Side-chain changes in a minibinder against the Pik-1 HMA domain

The target was the HMA domain of the rice disease resistance protein Pik-1.

Target sequence: MQKIVFKIPMVDDKSRTKAMSLVASTVGVHSVAIAGDLRDEVVVVGDGIDSINLVSALRKKVGHAELLQV

Starting binder sequence: SKKIKKLIKMSKKLIKQIDNAEKVDKKKFKDELFKFFGSLAGAEKENPDIDPSAFDFKFSRNVDELFKNPELMAENRKRLKDVKDYLEKVLN

Folding the sequences together gives this model.
Amino acid sequence: MQKIVFKIPMVDDKSRTKAMSLVASTVGVHSVAIAGDLRDEVVVVGDGIDSINLVSALRKKVGHAELLQV
Amino acid sequence: SKKIKKLIKMSKKLIKQIDNAEKVDKKKFKDELFKFFGSLAGAEKENPDIDPSAFDFKFSRNVDELFKNPELMAENRKRLKDVKDYLEKVLN
Repeated sequence: MQKIVFKIPMVDDKSRTKAMSLVASTVGVHSVAIAGDLRDEVVVVGDGIDSINLVSALRKKVGHAELLQV
Repeated sequence: SKKIKKLIKMSKKLIKQIDNAEKVDKKKFKDELFKFFGSLAGAEKENPDIDPSAFDFKFSRNVDELFKNPELMAENRKRLKDVKDYLEKVLN
């Protein structure tokens, strides 16, 4: 079971919704949560997740995404 | 408080859809679910009365699998109800 943490500036409700939707639809993802004091972290738990591809997709559709933990 | 009232309404609607799962539009439910959690995270950031540690939301990766698994349905219903109850406390 993997835990992956992304840091993504999500400045409005639309960007948070996009991030959750994209991650929740990714193969291998079991759960998604938004975390951090600034609510700019996305915590992903799953198995067999392609984290490199997921970072790339988040950068294209949501915004600057930084992989904090794999 | 308008954002909190809206979130309470959204949570009630989501719970009702879980309770009527055979009649639910799964695509619409999924869209509303993600909108709810995105808006909730925004409210937590912007409202000092909301305690971020009070919410630990996790949900199924795939909404279709959610509707096929009674234990996941119950878990997600409980989480939505807990959030609704908390938000009602914050509002009052």

All structures and binding outcomes described here were computed by a model, and none was measured.

The first step changed binder Arg61 to Val. What this produced was unaltered predicted binding. From its loop, the arginine had hydrogen-bonded to the backbone of target Thr26 and rested against Val29. In a shifted pose, valine lay among target Ala24, Val29, Ser31 and Val32 and paired its backbone with that of His30. The exchange appeared even, and the starting design remained the parent sequence, the best so far and the basis for the next change.

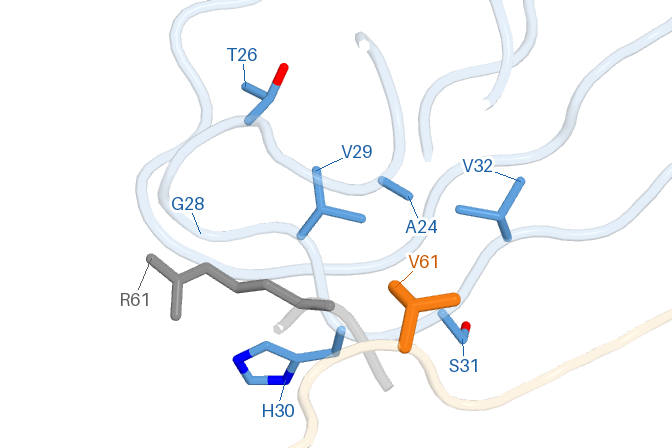
Binder Arg61 to Val near target Thr26, Val29 and His30, with the old side chain gray, the new one orange and target residues blue. The close-ups each come from a single predicted structure, whose polar contacts are dashed; only those that persist from model to model count as bonds in the text.

With Phe34 to Val, in the binder's second helix, affinity was expected to stay put. The ring had covered target Met20, Ser21 and Ala24, whereas valine met Ser21, Ala24 and Ser25. The pose moved, and a backbone hydrogen bond to target Thr17 passed from binder residue 34 to Gly38. The change was not kept.

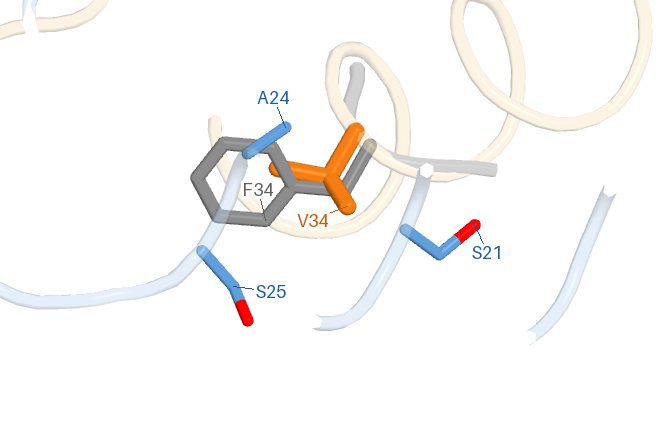
Binder Phe34 to Val beside target Ser21, Ala24 and Ser25, with the old binder overlaid on the new pose.

Binding after Lys45 to Trp, farther along that helix, was predicted to be weaker. Lysine had lain against target Leu38 and Arg39, though near the like charge of Arg16. The tryptophan variant could not be placed reliably on the target, so no contacts explained the loss, and lysine stayed.

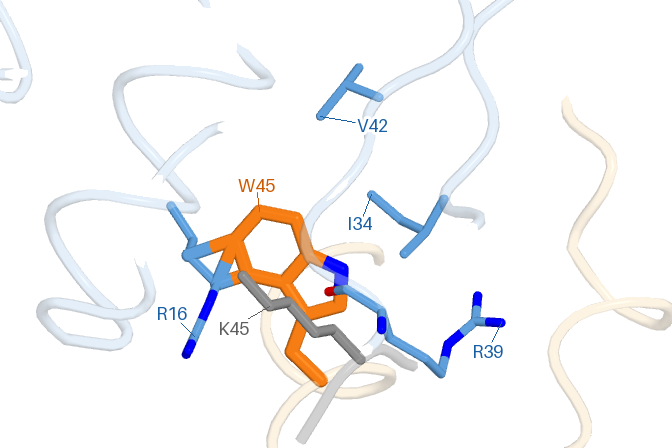
Binder Lys45 to Trp with target Arg16, Ile34 and Arg39, the old binder overlaid on the new pose.

What Phe34 to Tyr, Arg61 to Tyr and Asn62 to Phe together produced was much the same computed binding. The pose shifted, and binder Tyr34 kept the old ring's neighbours but lost the backbone bond to target Thr17. In the binder's loop, Tyr61 and Phe62 only grazed the target around His30, so the added aromatic surface seemed to go largely unused. None was retained.

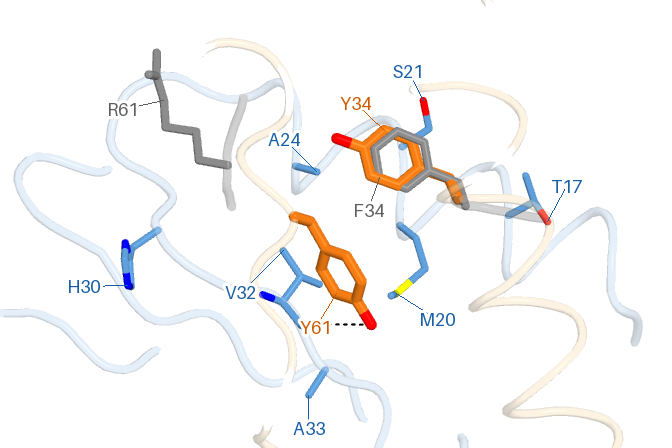
Binder Phe34 to Tyr and Arg61 to Tyr with target Met20, Ser21, Ala24 and His30.

When Phe37 to Ile, Ser39 to Ala and Arg61 to Val were combined, predicted affinity increased greatly, and this variant became the parent sequence. In the second helix, Ile37 kept the phenylalanine's contact with target Met20 and also reached Val32, while Ala39 gave up a hydrogen bond to target Asp13. Binder Val61 again paired its backbone with target His30. As the pose adjusted, the backbones of binder Gly38 and Ala41 bonded to target Thr17 and Arg16, respectively. Smaller side chains may have let the helix seat better. Val61 alone had been neutral, so the gain presumably needed at least one helix change, but the credit could not be divided.

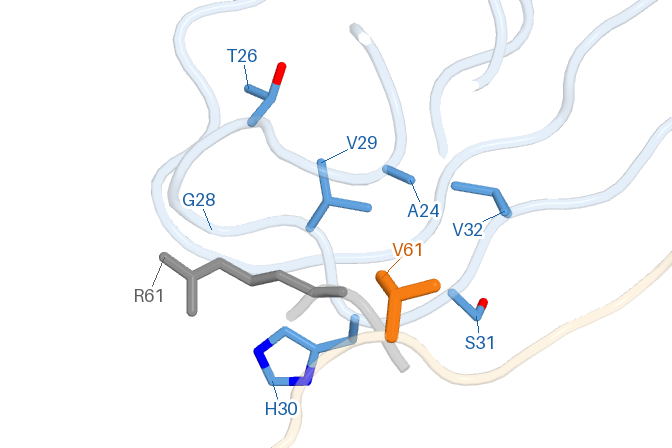
Binder Arg61 to Val among target Ala24, Thr26, Val29 and His30.

Modelled binding after Gly42 to Lys, in the second helix, was weaker. Glycine had sat just within reach of target Asp13, Arg16 and Thr17. Lysine pressed against Asp13, but binder Lys3 lost its salt bridge to that residue and binder Ala41 parted from target Arg16. A long side chain here apparently disturbed more than it supplied, and glycine was kept.

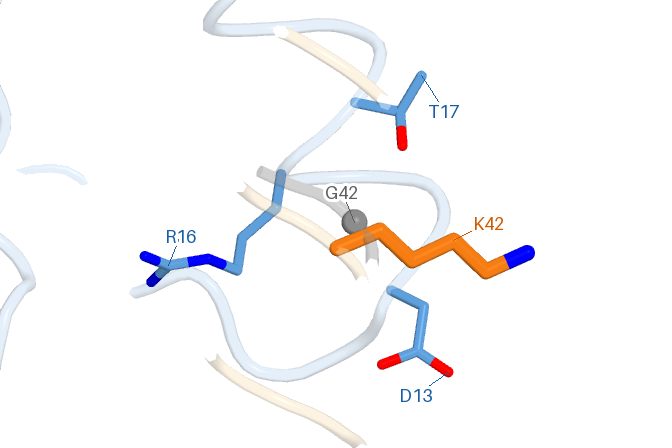
Binder Gly42 to Lys facing target Asp13, Arg16 and Thr17.

What came of Phe34 to Leu, Ala54 to Pro and Glu65 to Asp was essentially unaltered predicted binding. Leucine touched target Ala24 and Ser25 as the ring had, loop residue 54 still made no lasting contact, and aspartate in the third helix preserved the hydrogen bond to target His30. Gains and losses elsewhere seemed to cancel, and the parent sequence stood.

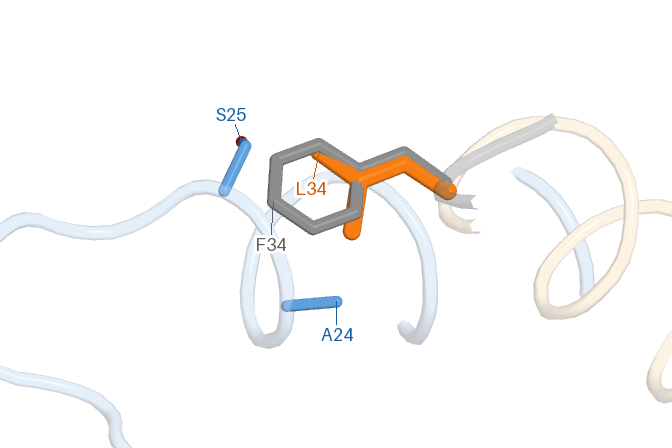
Binder Phe34 to Leu beside target Ala24 and Ser25.

In the event of Ser60 to Gln, in the binder's strand, affinity was expected to increase slightly, and the change was carried forward. Both side chains merely brushed target His30 and Ser31. Binder Val61 gained contact with target Val32, while binder Glu65 lost its bond to target His30, so the contacts gave no clear reason for the small gain.

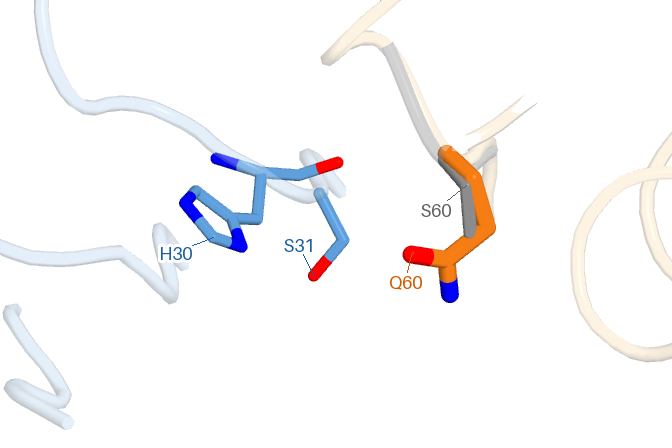
Binder Ser60 to Gln near target His30 and Ser31.

Binding after Gly38 to Ala, in the second helix, was computed to be about the same. The backbone bond to target Thr17 survived and the new methyl group met Thr17 and Ser21, but binder Lys45 drew away from target Asp12 and Asp13. There seemed to be room for a methyl group but no net reward, and glycine remained.

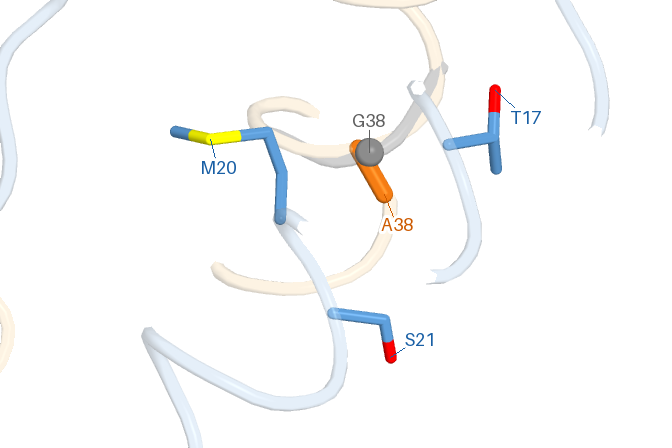
Binder Gly38 to Ala against target Thr17, Met20 and Ser21.

What Gly42 to Asn, Lys45 to Gln and Lys58 to Trp produced was far weaker predicted binding, and all were discarded. Each looked productive locally: asparagine hydrogen-bonded to target Thr17 and the Asp13 backbone, glutamine to target Arg16, and tryptophan, on the strand, to target Ser31. However, the lysine's broad contact with target Val11, Asp12 and Asp13 disappeared. Binder Gly38 also lost its bond to target Thr17, Ala41 its contact with target Met20, and Glu44 its salt bridge to target Arg16. New hydrogen bonds must pay for the water they displace, and these probably could not offset the losses, though no single change could be blamed.

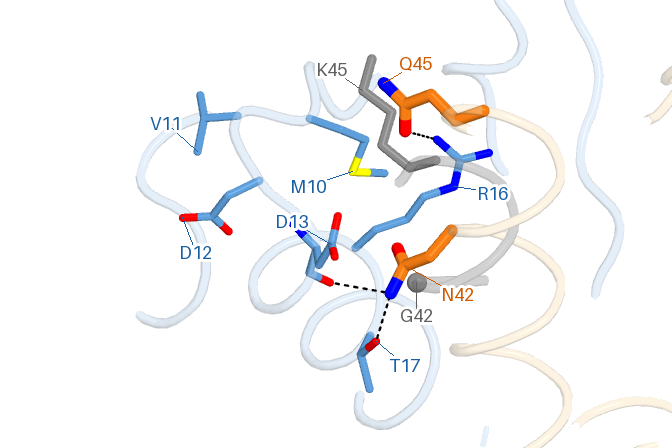
Binder Lys45 to Gln and Gly42 to Asn with target Asp12, Asp13, Arg16 and Thr17.

With Ala41 to Met, in the second helix, modelled affinity decreased. Alanine had fitted against target Arg16 and Met20, with a backbone bond to Arg16. Methionine stretched to target Ile8, Met10 and Ile34, but that bond vanished, as did the links from binder Gly38 to target Thr17 and from binder Glu44 to target Arg16. The deeper reach plausibly unseated the helix, and alanine was retained.

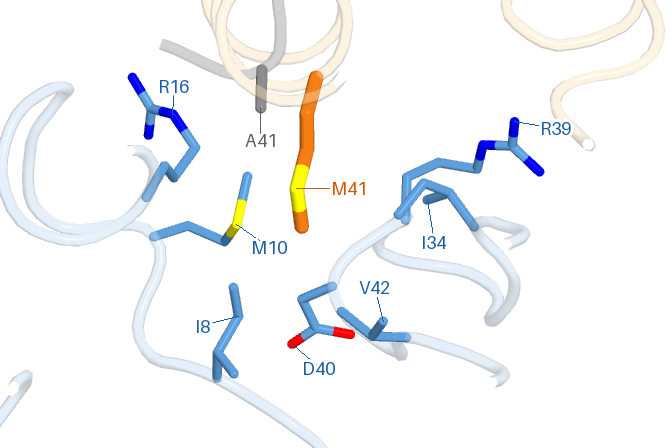
Binder Ala41 to Met among target Ile8, Met10, Arg16 and Ile34.

Predicted binding after Val61 to Leu was weaker. Leucine preserved the backbone pairing with target His30 and the contacts with Ala24 and Val32, but exchanged Val29 for the polar Ser31. Compact, beta-branched valine may have matched this nonpolar patch better, and it stayed in the parent sequence.

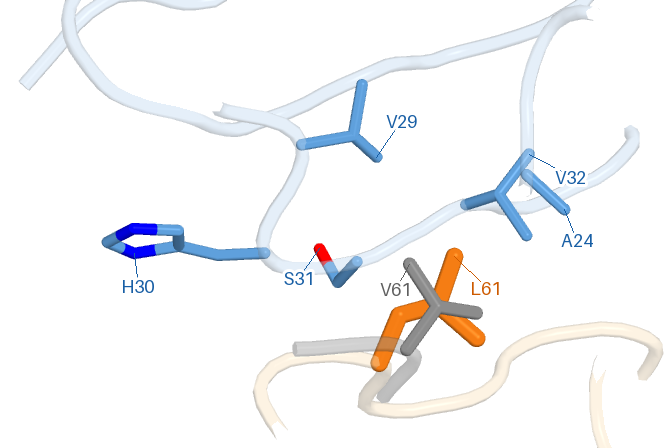
Binder Val61 to Leu with target Ala24, Val29, His30, Ser31 and Val32.

What Lys45 to Phe produced was slightly tighter computed binding, and the change was adopted. The ring lay over target Val11, Asp12, Asp13 and Arg16, as lysine had, and extended to Met10. Either the added contact or the removal of a positive charge near target Arg16 could have accounted for the modest benefit.

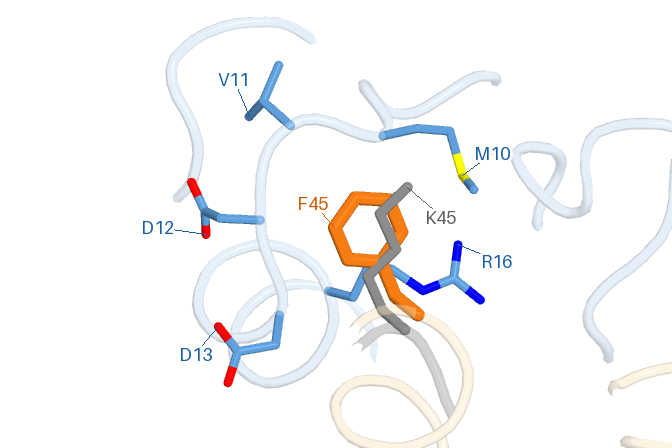
Binder Lys45 to Phe beside target Met10, Val11, Asp12, Asp13 and Arg16.

In the event of Phe45 to Ala, Asn62 to Leu and Glu71 to Lys, affinity was expected to decrease, and the set was dropped. Alanine touched only target Arg16. Leucine stayed against target His30 and bonded to it through the backbone, but lacked asparagine's polar amide. Binder residue 71, in the fourth helix, had no persistent contact in either form. Binder Ile37, Ala41 and Val61 also lost some packing, and this step alone could not show which change was responsible.

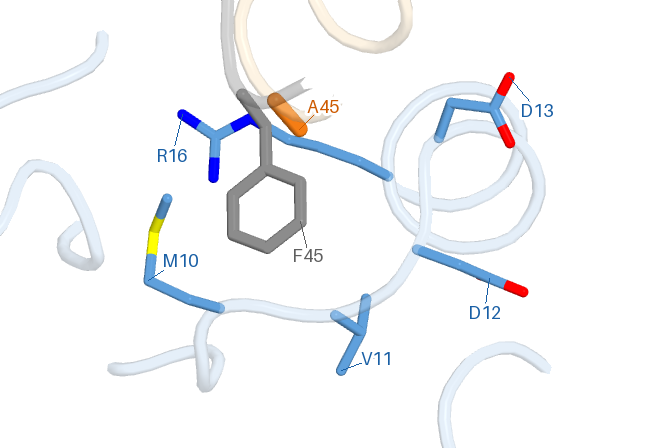
Binder Phe45 to Ala near target Met10, Asp12, Asp13 and Arg16.

Binding after Asn62 to Ser was predicted to be slightly weaker. The shorter loop residue still touched target His30 but no longer hydrogen-bonded to it, and binder Phe45 slipped off target Asp13. Serine may have covered the histidine less well, and asparagine was kept.

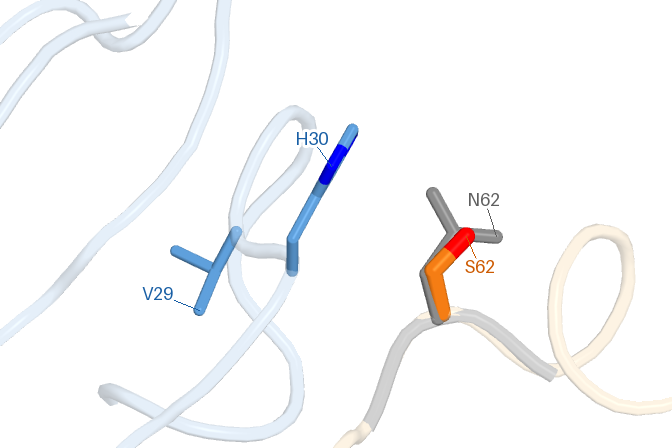
Binder Asn62 to Ser beside target Val29 and His30.

What Asn62 to His produced was about the same modelled binding, leaving the parent sequence in place. Histidine also rested against target His30 without a hydrogen bond, so that bond appeared dispensable. Its greater size relative to serine, or a new backbone bond from binder Phe34 to target Ser21, may have compensated.

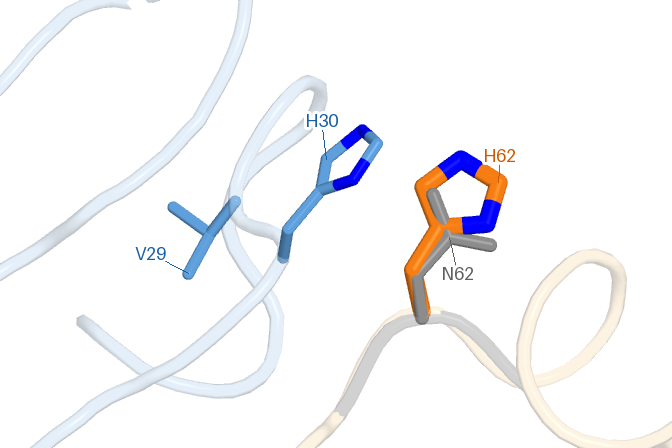
Binder Asn62 to His beside target Val29 and His30.

With Phe45 to Ala on its own, affinity was expected to hold steady, and phenylalanine remained. Alanine kept contact with target Asp12 and Arg16 while giving up Met10, Val11 and Asp13, which suggested that the ring's wide footprint mattered little. The earlier loss with Ala45 therefore probably involved binder Leu62, Lys71 or the combination.

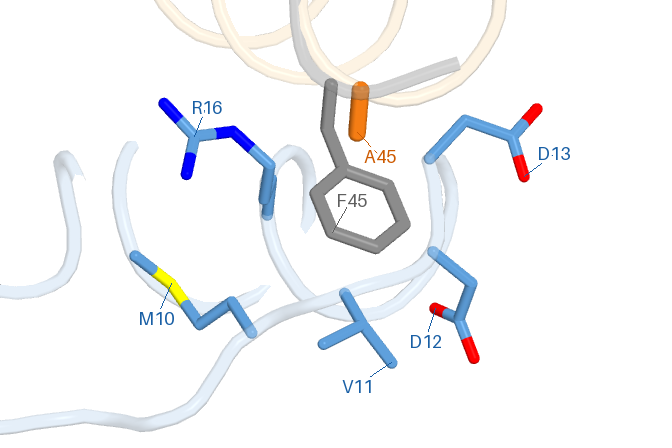
Binder Phe45 to Ala with target Met10, Val11, Asp12, Asp13 and Arg16.

Predicted binding after Phe34 to Val, now made in the current parent sequence, was stronger, and the change was kept. The ring had touched target Ala24 and Ser25, and valine added Ser21, although binder Val61 lost contact with target Val32. The same change had been neutral in the starting design, where it cost contact with target Met20 and a bond to Thr17. In the altered pose phenylalanine no longer made these, so there was perhaps less to lose.

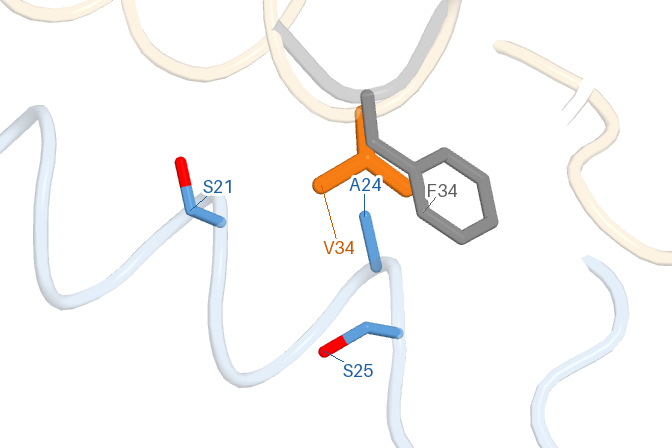
Binder Phe34 to Val against target Ser21, Ala24 and Ser25.

What Phe45 to Gln produced was unaltered computed binding, and it was not adopted. Glutamine lay along target Asp12, Asp13 and Arg16, losing only Val11. Since alanine and glutamine both matched phenylalanine, the slight advantage over lysine more likely reflected the removal of charge than the addition of a ring.

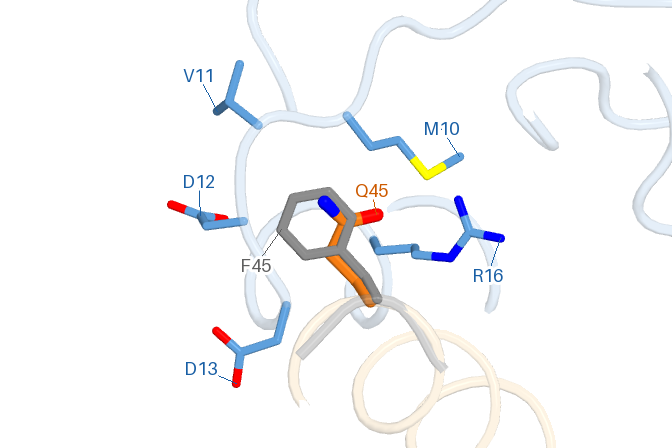
Binder Phe45 to Gln near target Val11, Asp12, Asp13 and Arg16.

The best design overall carried Phe34 to Val, Phe37 to Ile, Ser39 to Ala, Lys45 to Phe, Ser60 to Gln and Arg61 to Val. It was predicted to bind far better than the starting design, with a confidently modelled interface.

Final binder sequence: SKKIKKLIKMSKKLIKQIDNAEKVDKKKFKDELVKFIGALAGAEFENPDIDPSAFDFKFQVNVDELFKNPELMAENRKRLKDVKDYLEKVLN

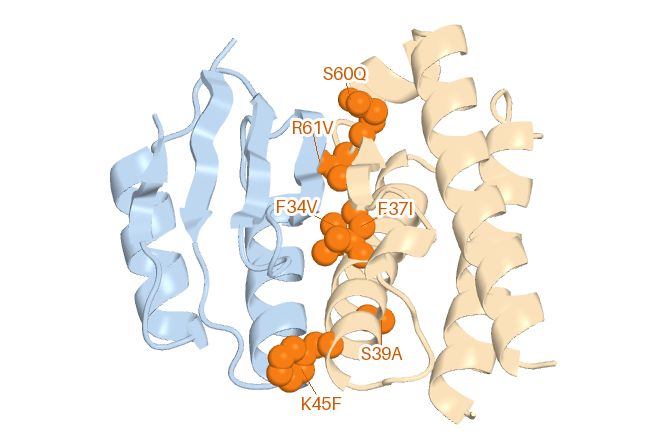
The whole final complex, with the target pale blue, the binder pale orange and side chains that differ from the start as orange spheres.

The predictions favored a binder that laid one helix closely against the target's helix and paired backbones with the target's strand. Branched nonpolar side chains of moderate size suited the surface around target Met20, Ala24, Val29 and Val32: binder Val34, Ile37 and Val61, although their benefit depended on context or was seen only in combination. Binder Phe57, Phe59 and Val61 made backbone hydrogen bonds to target Ile34, Val32 and His30, respectively, and asparagine or histidine served at binder position 62. Salt bridges joined binder Lys3 to target Asp13 and binder Glu44 to target Arg16 and Arg39.

Where the helices met, the predictions favored small binder residues: glycine or alanine at 38, alanine at 41 and glycine at 42, leaving the backbone free to bond with target Arg16 and Thr17. Position 45 accepted uncharged residues as different as alanine, glutamine and phenylalanine. The predictions argued against tryptophan at 45, methionine at 41, lysine at 42 and leucine at 61, and more generally against gaining new contacts at the expense of the helix's close fit.